User: What surface of the protein archease does this minibinder cover?

Target sequence: MRGIVTVHYETFEHESDIGIRGFGQTIEEAFENAAIALYSVMVNVGSIAPRDARTFSVTAPDRELLFVEWLNALLSLSDIEHMVFARFEVIISGMSLTGRAWGEHLDHLRHQPRVEIKAATYHMLSVKKEHDLFVAQCVVDV

Starting binder: MSRREDLIVTVTFDDEEEARRPREEREFRLARFFLTQAVRRGLTPEEAIELAYRRFERRFRPRVEVRRR

This is the structural model for those sequences.
């Protein structure tokens, strides 16, 4: 049996910005893994201890806009709470998303900030099921 | 310091009707969410607005009203 590397998220270059993708067996998992991609752009995501939780809700008229609202809510909370997050839970019911994120206060020495993300955008925005795998992606503005 | 999740926060913008493009509409939604969450988590309206000015390139003209439930 060959070694199999399972990809849960990835980033890609798009002009002067960065694209992110999350993959999952459910749409919720794809959103969760895209959030890991989001923070992997900004900090050393592996250095974040998932100690403290924050909960929030967003709504949107469709799943693609819901994905953008999910990511942008996380960015807002990071700025407000001065936190970074590394573990996520998404519950989607209709047009509503309840999110929970675990992380800690930003520590510039330990977390090694890299790039600030201004917003998740509508560019290359897609939430699709391809075969047995959900893929959620968009370009983020740096 | 005590934070009250029972606050009703209303955010309006004097210049929101000028938005013409999807990017501008997204920016107002983001700023509304940001200001609402900041106040619910303990910032005064003035502190929330100042933080938003540092976070967003656009200079919004927000009005932030807070009531207790």
């Amino acid at each position: 049996m060959r070694g199999i590397v399972t990809v849960h998220y990835e980033t890609f270059e798009h002009e002067s910005d960065i694209g992110i993708r999350g993959f999952g067996q459910t749409i919720e998992e794809a959103f969760e893994n895209a959030a890991i991609a989001l923070y992997s752009v900004m900090v050393n995501v592996g250095s974040i201890a998932p100690r403290d939780a924050r909960t929030f809700s967003v709504t949107a008229p469709d799943r693609e806009l819901l994905f953008v609202e999910w990511l942008n809510a996380l960015l807002s909370l990071s700025d407000i709470e001065h936190m970074v997050f590394a573990r996520f839970e998404v519950i989607i019911s209709g047009m509503s998303l309840t999110g929970r994120a675990w992380g800690e206060h930003l520590d510039h020495l330990r977390h090694q900030p890299r790039v600030e993300i201004k917003a998740a955008t509508y560019h290359m925005l897609s939430v699709k099921k391809e075969h047995d795998l959900f893929v959620a992606q968009c370009v983020v503005d740096v | 310091m005590s934070r009250r999740e029972d606050l009703i926060v209303t955010v309006t913008f004097d210049d929101e009707e000028e938005a013409r493009r999807p990017r501008e509409e997204r920016e107002f939604r983001l700023a509304r969410f940001f200001l609402t969450q900041a106040v619910r988590r303990g910032l005064t309206p003035e502190e929330a607005i100042e933080l938003a000015y540092r976070r967003f390139e656009r200079r919004f003209r927000p009005r932030v009203e807070v009531r207790r439930r």

Model: It covers the target helix running from V68 to E81, along with neighbouring strands and the loop around Y122. The binder's first helix supplies most of the contacts, and its second reaches target D79, I80 and K118. All structures and outcomes here are computed, with no measured affinity behind them. Each variant is compared with the template, the best design so far.

User: What does R26I do to the binder?

Model: It comes out behind in the prediction. R26, in the first helix, lies against target T121 and Y122, and the variant has no reliable placement. Isoleucine may be too short to reach that loop.

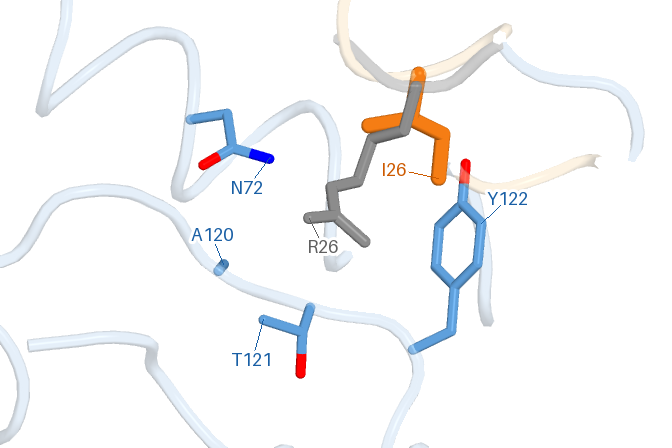
R26I on the template's pose, with the old side chain gray, the new one orange and target N72, A120, T121 and Y122 blue. Throughout, dashed lines are the polar contacts of just the one model drawn; the text counts only contacts that most of the models share.

User: What about R3Y, F34L and E57G together?

Model: This variant comes out ahead and becomes the template. Binder position 3 has no stable contact either way. L34 keeps target S76 and I80 but loses D79, and G57 gives up a salt bridge to target K118. Binder L51 now meets D79, while R55 shifts its packing from D79 to target L75. These contacts don't clearly explain the gain.

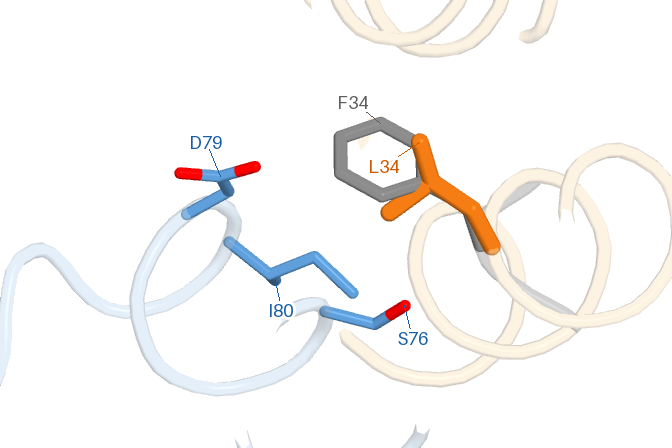
F34L beside target S76, D79 and I80.

User: And R23F with L51M?

Model: The pair falls far behind, with no dependable pose. Binder R23 forms a salt bridge with target D141, which phenylalanine cannot do, and L51 rests on target D79 and I80. Either substitution could be responsible.

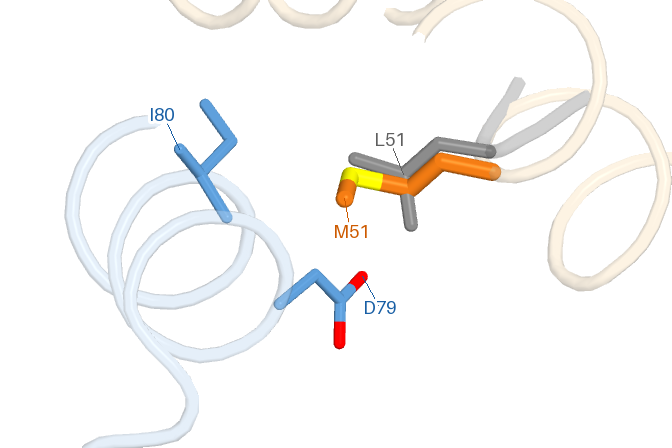
L51M near target D79 and I80.

User: How do R29V and R55I fare?

Model: They land far behind, and the binder's placement is uncertain. In the template, R29 and R55 pair with target E69 and D79 and hydrogen-bond to Y122 and the K118 backbone, respectively. Hydrophobic replacements probably leave those polar groups without partners.

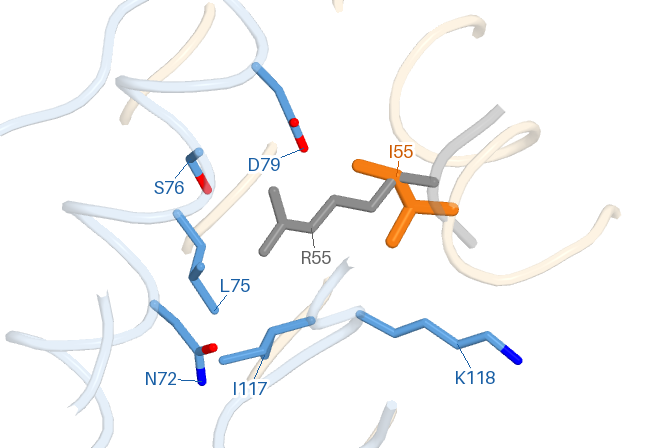
R55I among target L75, S76, D79 and K118.

User: What about R26Y with R55S?

Model: The prediction puts it far behind, without a trustworthy pose. Serine is too short and lacks the charge for R55's salt bridge to target D79, and tyrosine may fit poorly against target T121 and Y122. Their effects can't be separated.

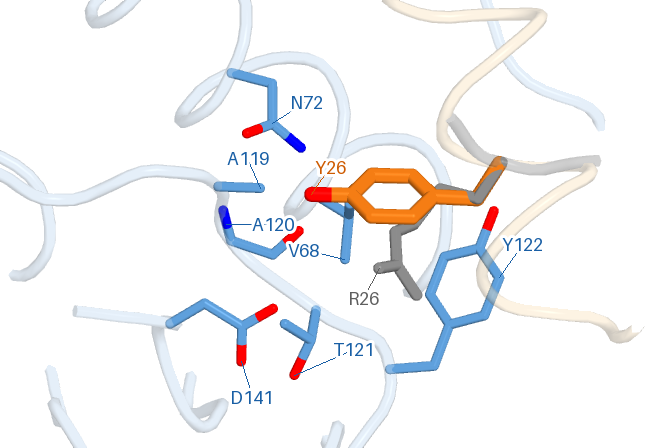
R26Y on the template's pose, near target V68, N72, T121 and Y122.

User: And L51N alone?

Model: It comes out far behind and cannot be placed reliably. L51, in the binder's second helix, covers target D79 and I80, and polar asparagine is probably a poor partner for that isoleucine.

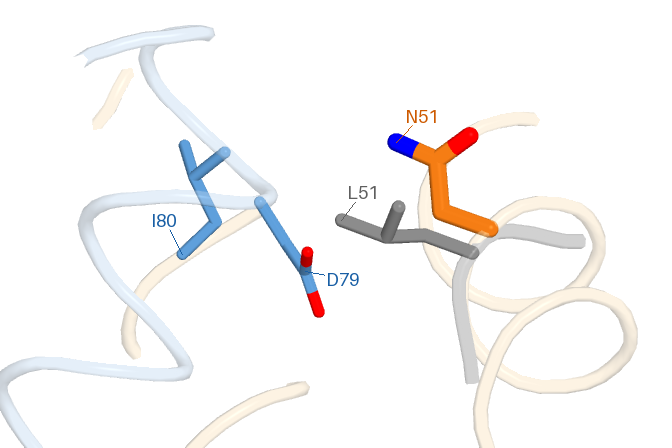
L51N on the template's pose, beside target D79 and I80.

User: What happens with L34F?

Model: It comes out ahead and is carried forward. The restored phenylalanine touches target D79 as well as S76 and I80, while binder L51 loses D79. The ring seems to cover this helix better, suggesting that the earlier gain comes from R3Y, E57G or both.

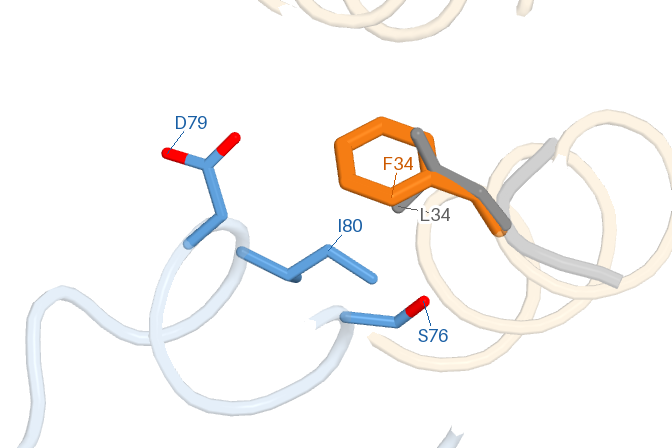
L34F against target S76, D79 and I80.

User: How does A38L do?

Model: It ends up far behind, with no convincing pose. Binder A38 already touches target I80 with just a methyl group, so leucine probably crowds the interface.

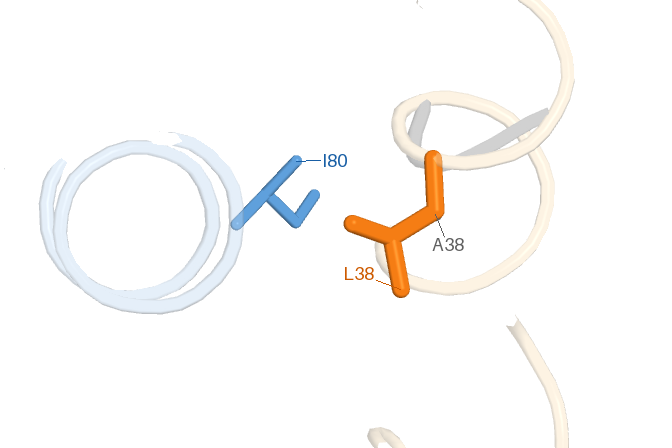
A38L on the template's pose, next to target I80.

User: And L51I?

Model: This falls far behind, leaving the pose unresolved. Binder L51 sits against target I80. Isoleucine is also hydrophobic but branches closer to the backbone, so shape appears to matter here too.

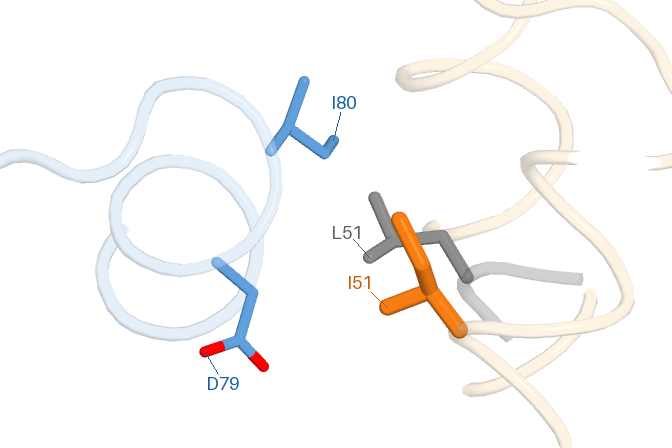
L51I beside target D79 and I80.

User: What about P22M, R29D and R41N?

Model: Together they come out far behind, with no reliable placement. Binder P22 only grazes target Y122, but R29 and R41 form salt bridges to target E69 and E81. Aspartate could repel E69, and asparagine lacks the charge to pair with E81, though neither effect is isolated here.

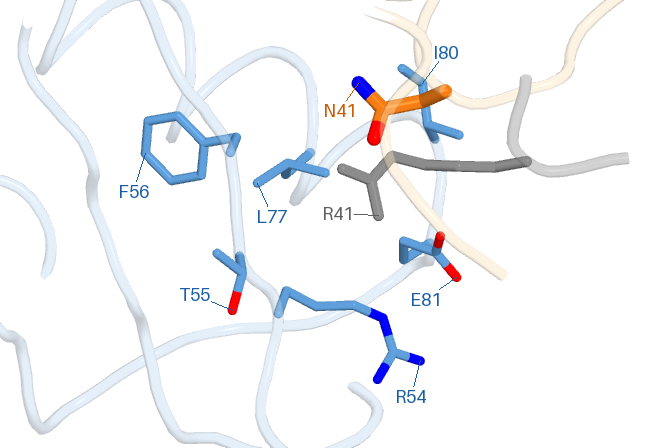
R41N among target R54, T55, L77, I80 and E81.

User: And the binder substitutions L30Q, F34N and R54D?

Model: That variant is far behind, its pose uncertain. Binder L30 lies on target N72, F34 spans target S76, D79 and I80, and binder R54 has no lasting contact. Losing the ring is a plausible cause, but the others may contribute.

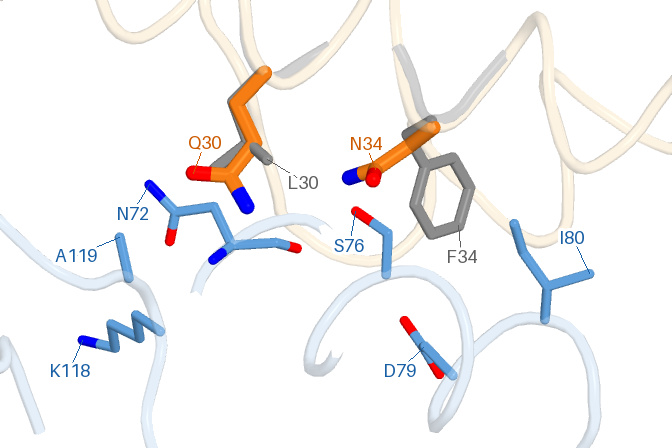
F34N and L30Q on the template's pose, near target N72, S76, D79 and I80.

User: What do F33G and F34I do?

Model: They put the design far behind, with no credible pose. Binder F33 covers target V58, A73 and S76, next to F34's patch. Removing both rings probably strips away much of the packing, and glycine may also loosen the binder's helix.

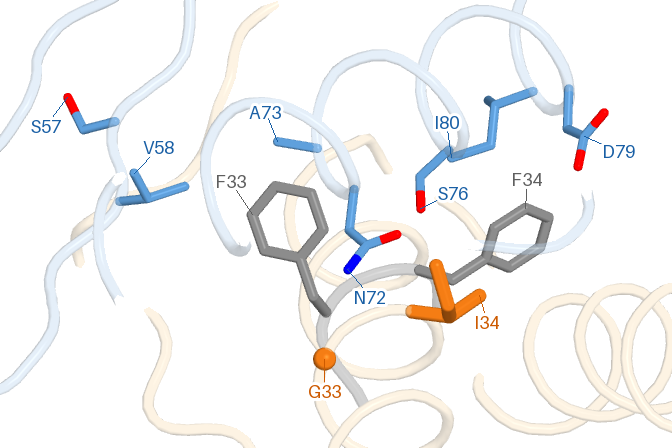
F33G and F34I facing target V58, A73, S76, D79 and I80.

User: How about R23Q, F33Y and F34L?

Model: This combination comes out far behind. Q23 loses a faint contact with target D141, Y33 keeps target A73 and S76 but loses V58, and L34 loses target D79. Binder L51 gains D79 and R55 hydrogen-bonds to S76, without making up the difference. Tyrosine's hydroxyl may suit the nonpolar patch poorly, although L34 alone already trails F34.

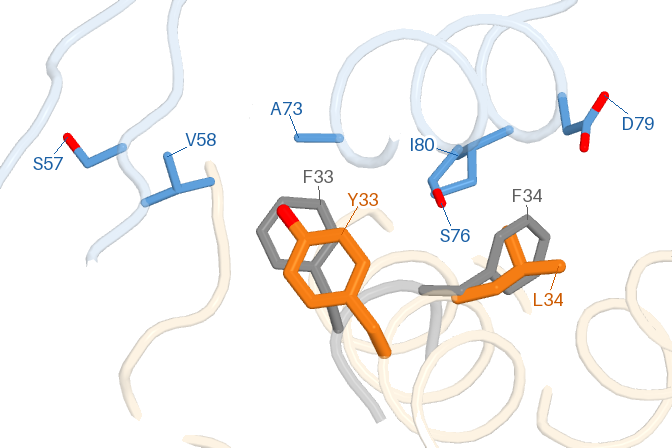
F33Y and F34L beside target V58, A73, S76, D79 and I80.

User: What does R41N do by itself?

Model: Even alone, it falls far behind and has no dependable placement. Binder R41 lies along target L77 and I80, hydrogen-bonds to the T55 backbone and pairs with E81, despite the like charge of target R54 nearby. Asparagine likely lacks both the reach and the charge.

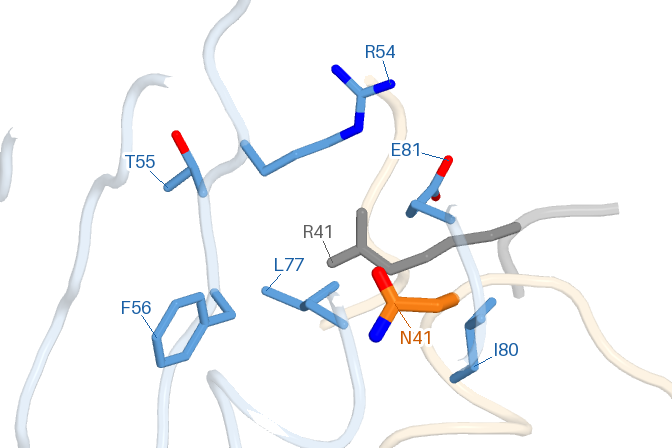
R41N near target R54, T55, L77, I80 and E81.

User: And R23E with L30S?

Model: The pair comes out far ahead in the prediction and becomes the template. Where R23 only brushes target D141, E23 rests against target T121 and Y122 and hydrogen-bonds to the Y122 backbone. S30 trades leucine's packing on target N72 for light contact with N72 and S76, and binder R26 gains target V68. The closer fit to the loop may explain the gain, but neither substitution is tested alone.

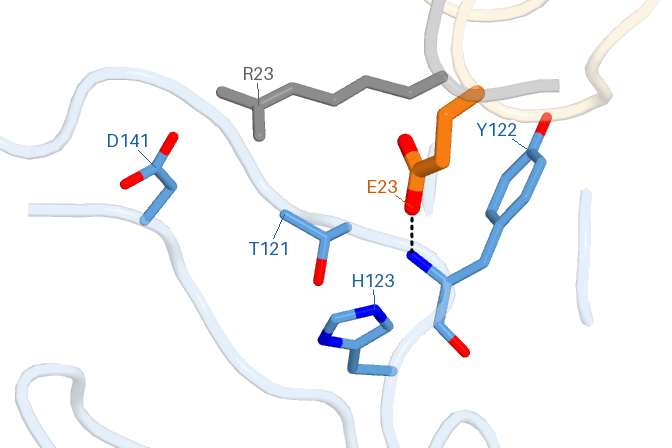
R23E beside target T121, Y122, H123 and D141.

User: What about R41E?

Model: It drops far behind, and the binder adopts a different pose. E41 holds no stable contact, losing arginine's links to target T55, L77, I80 and E81. Repulsion from E81 may add to the loss of reach and positive charge shared with asparagine.

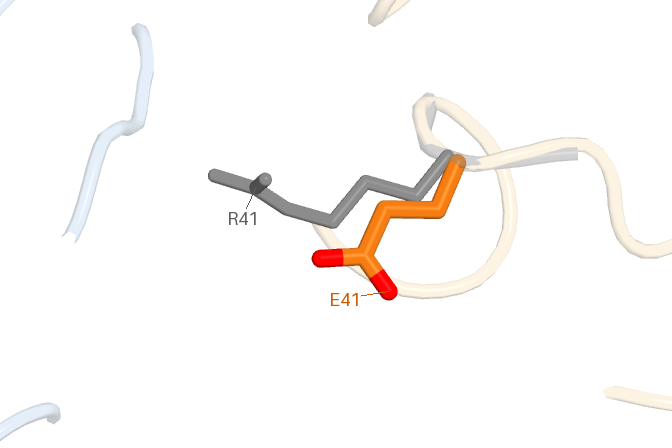
R41E, with the template laid onto the variant's pose and no target residues drawn.

User: Which design is best overall?

Model: The one carrying R3Y, R23E, L30S and E57G, which comes out far ahead of the start and has a confidently predicted interface.

Its sequence: MSYREDLIVTVTFDDEEEARRPEEEREFRSARFFLTQAVRRGLTPEEAIELAYRRFGRRFRPRVEVRRR

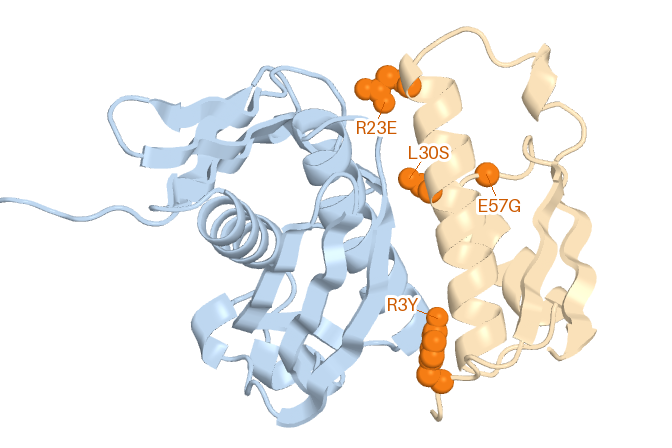
The whole complex, with the target pale blue, the binder pale orange and side chains that differ from the start as orange spheres.

User: So what does this target want from a binder?

Model: The predictions favor a hydrophobic centre flanked by arginines. Binder F33 covers target F56, V58, A73 and S76, while binder F34, A38 and L51 surround target I80. Shape appears to count: a ring at 34, a small side chain at 38 and leucine at 51.

Around them, binder R29, R41 and R55 pair with target E69, E81 and D79, respectively, although only R41 is tested alone. At the target's Y122 loop, the predictions favor a long arginine at binder position 26, and glutamate at 23 together with serine at 30.

They disfavor bulk at 38, asparagine or isoleucine at 51, isoleucine at 26, and a short or acidic side chain at 41. Replacing F33, R29 or R55 also looks costly, though that evidence comes only from combined substitutions.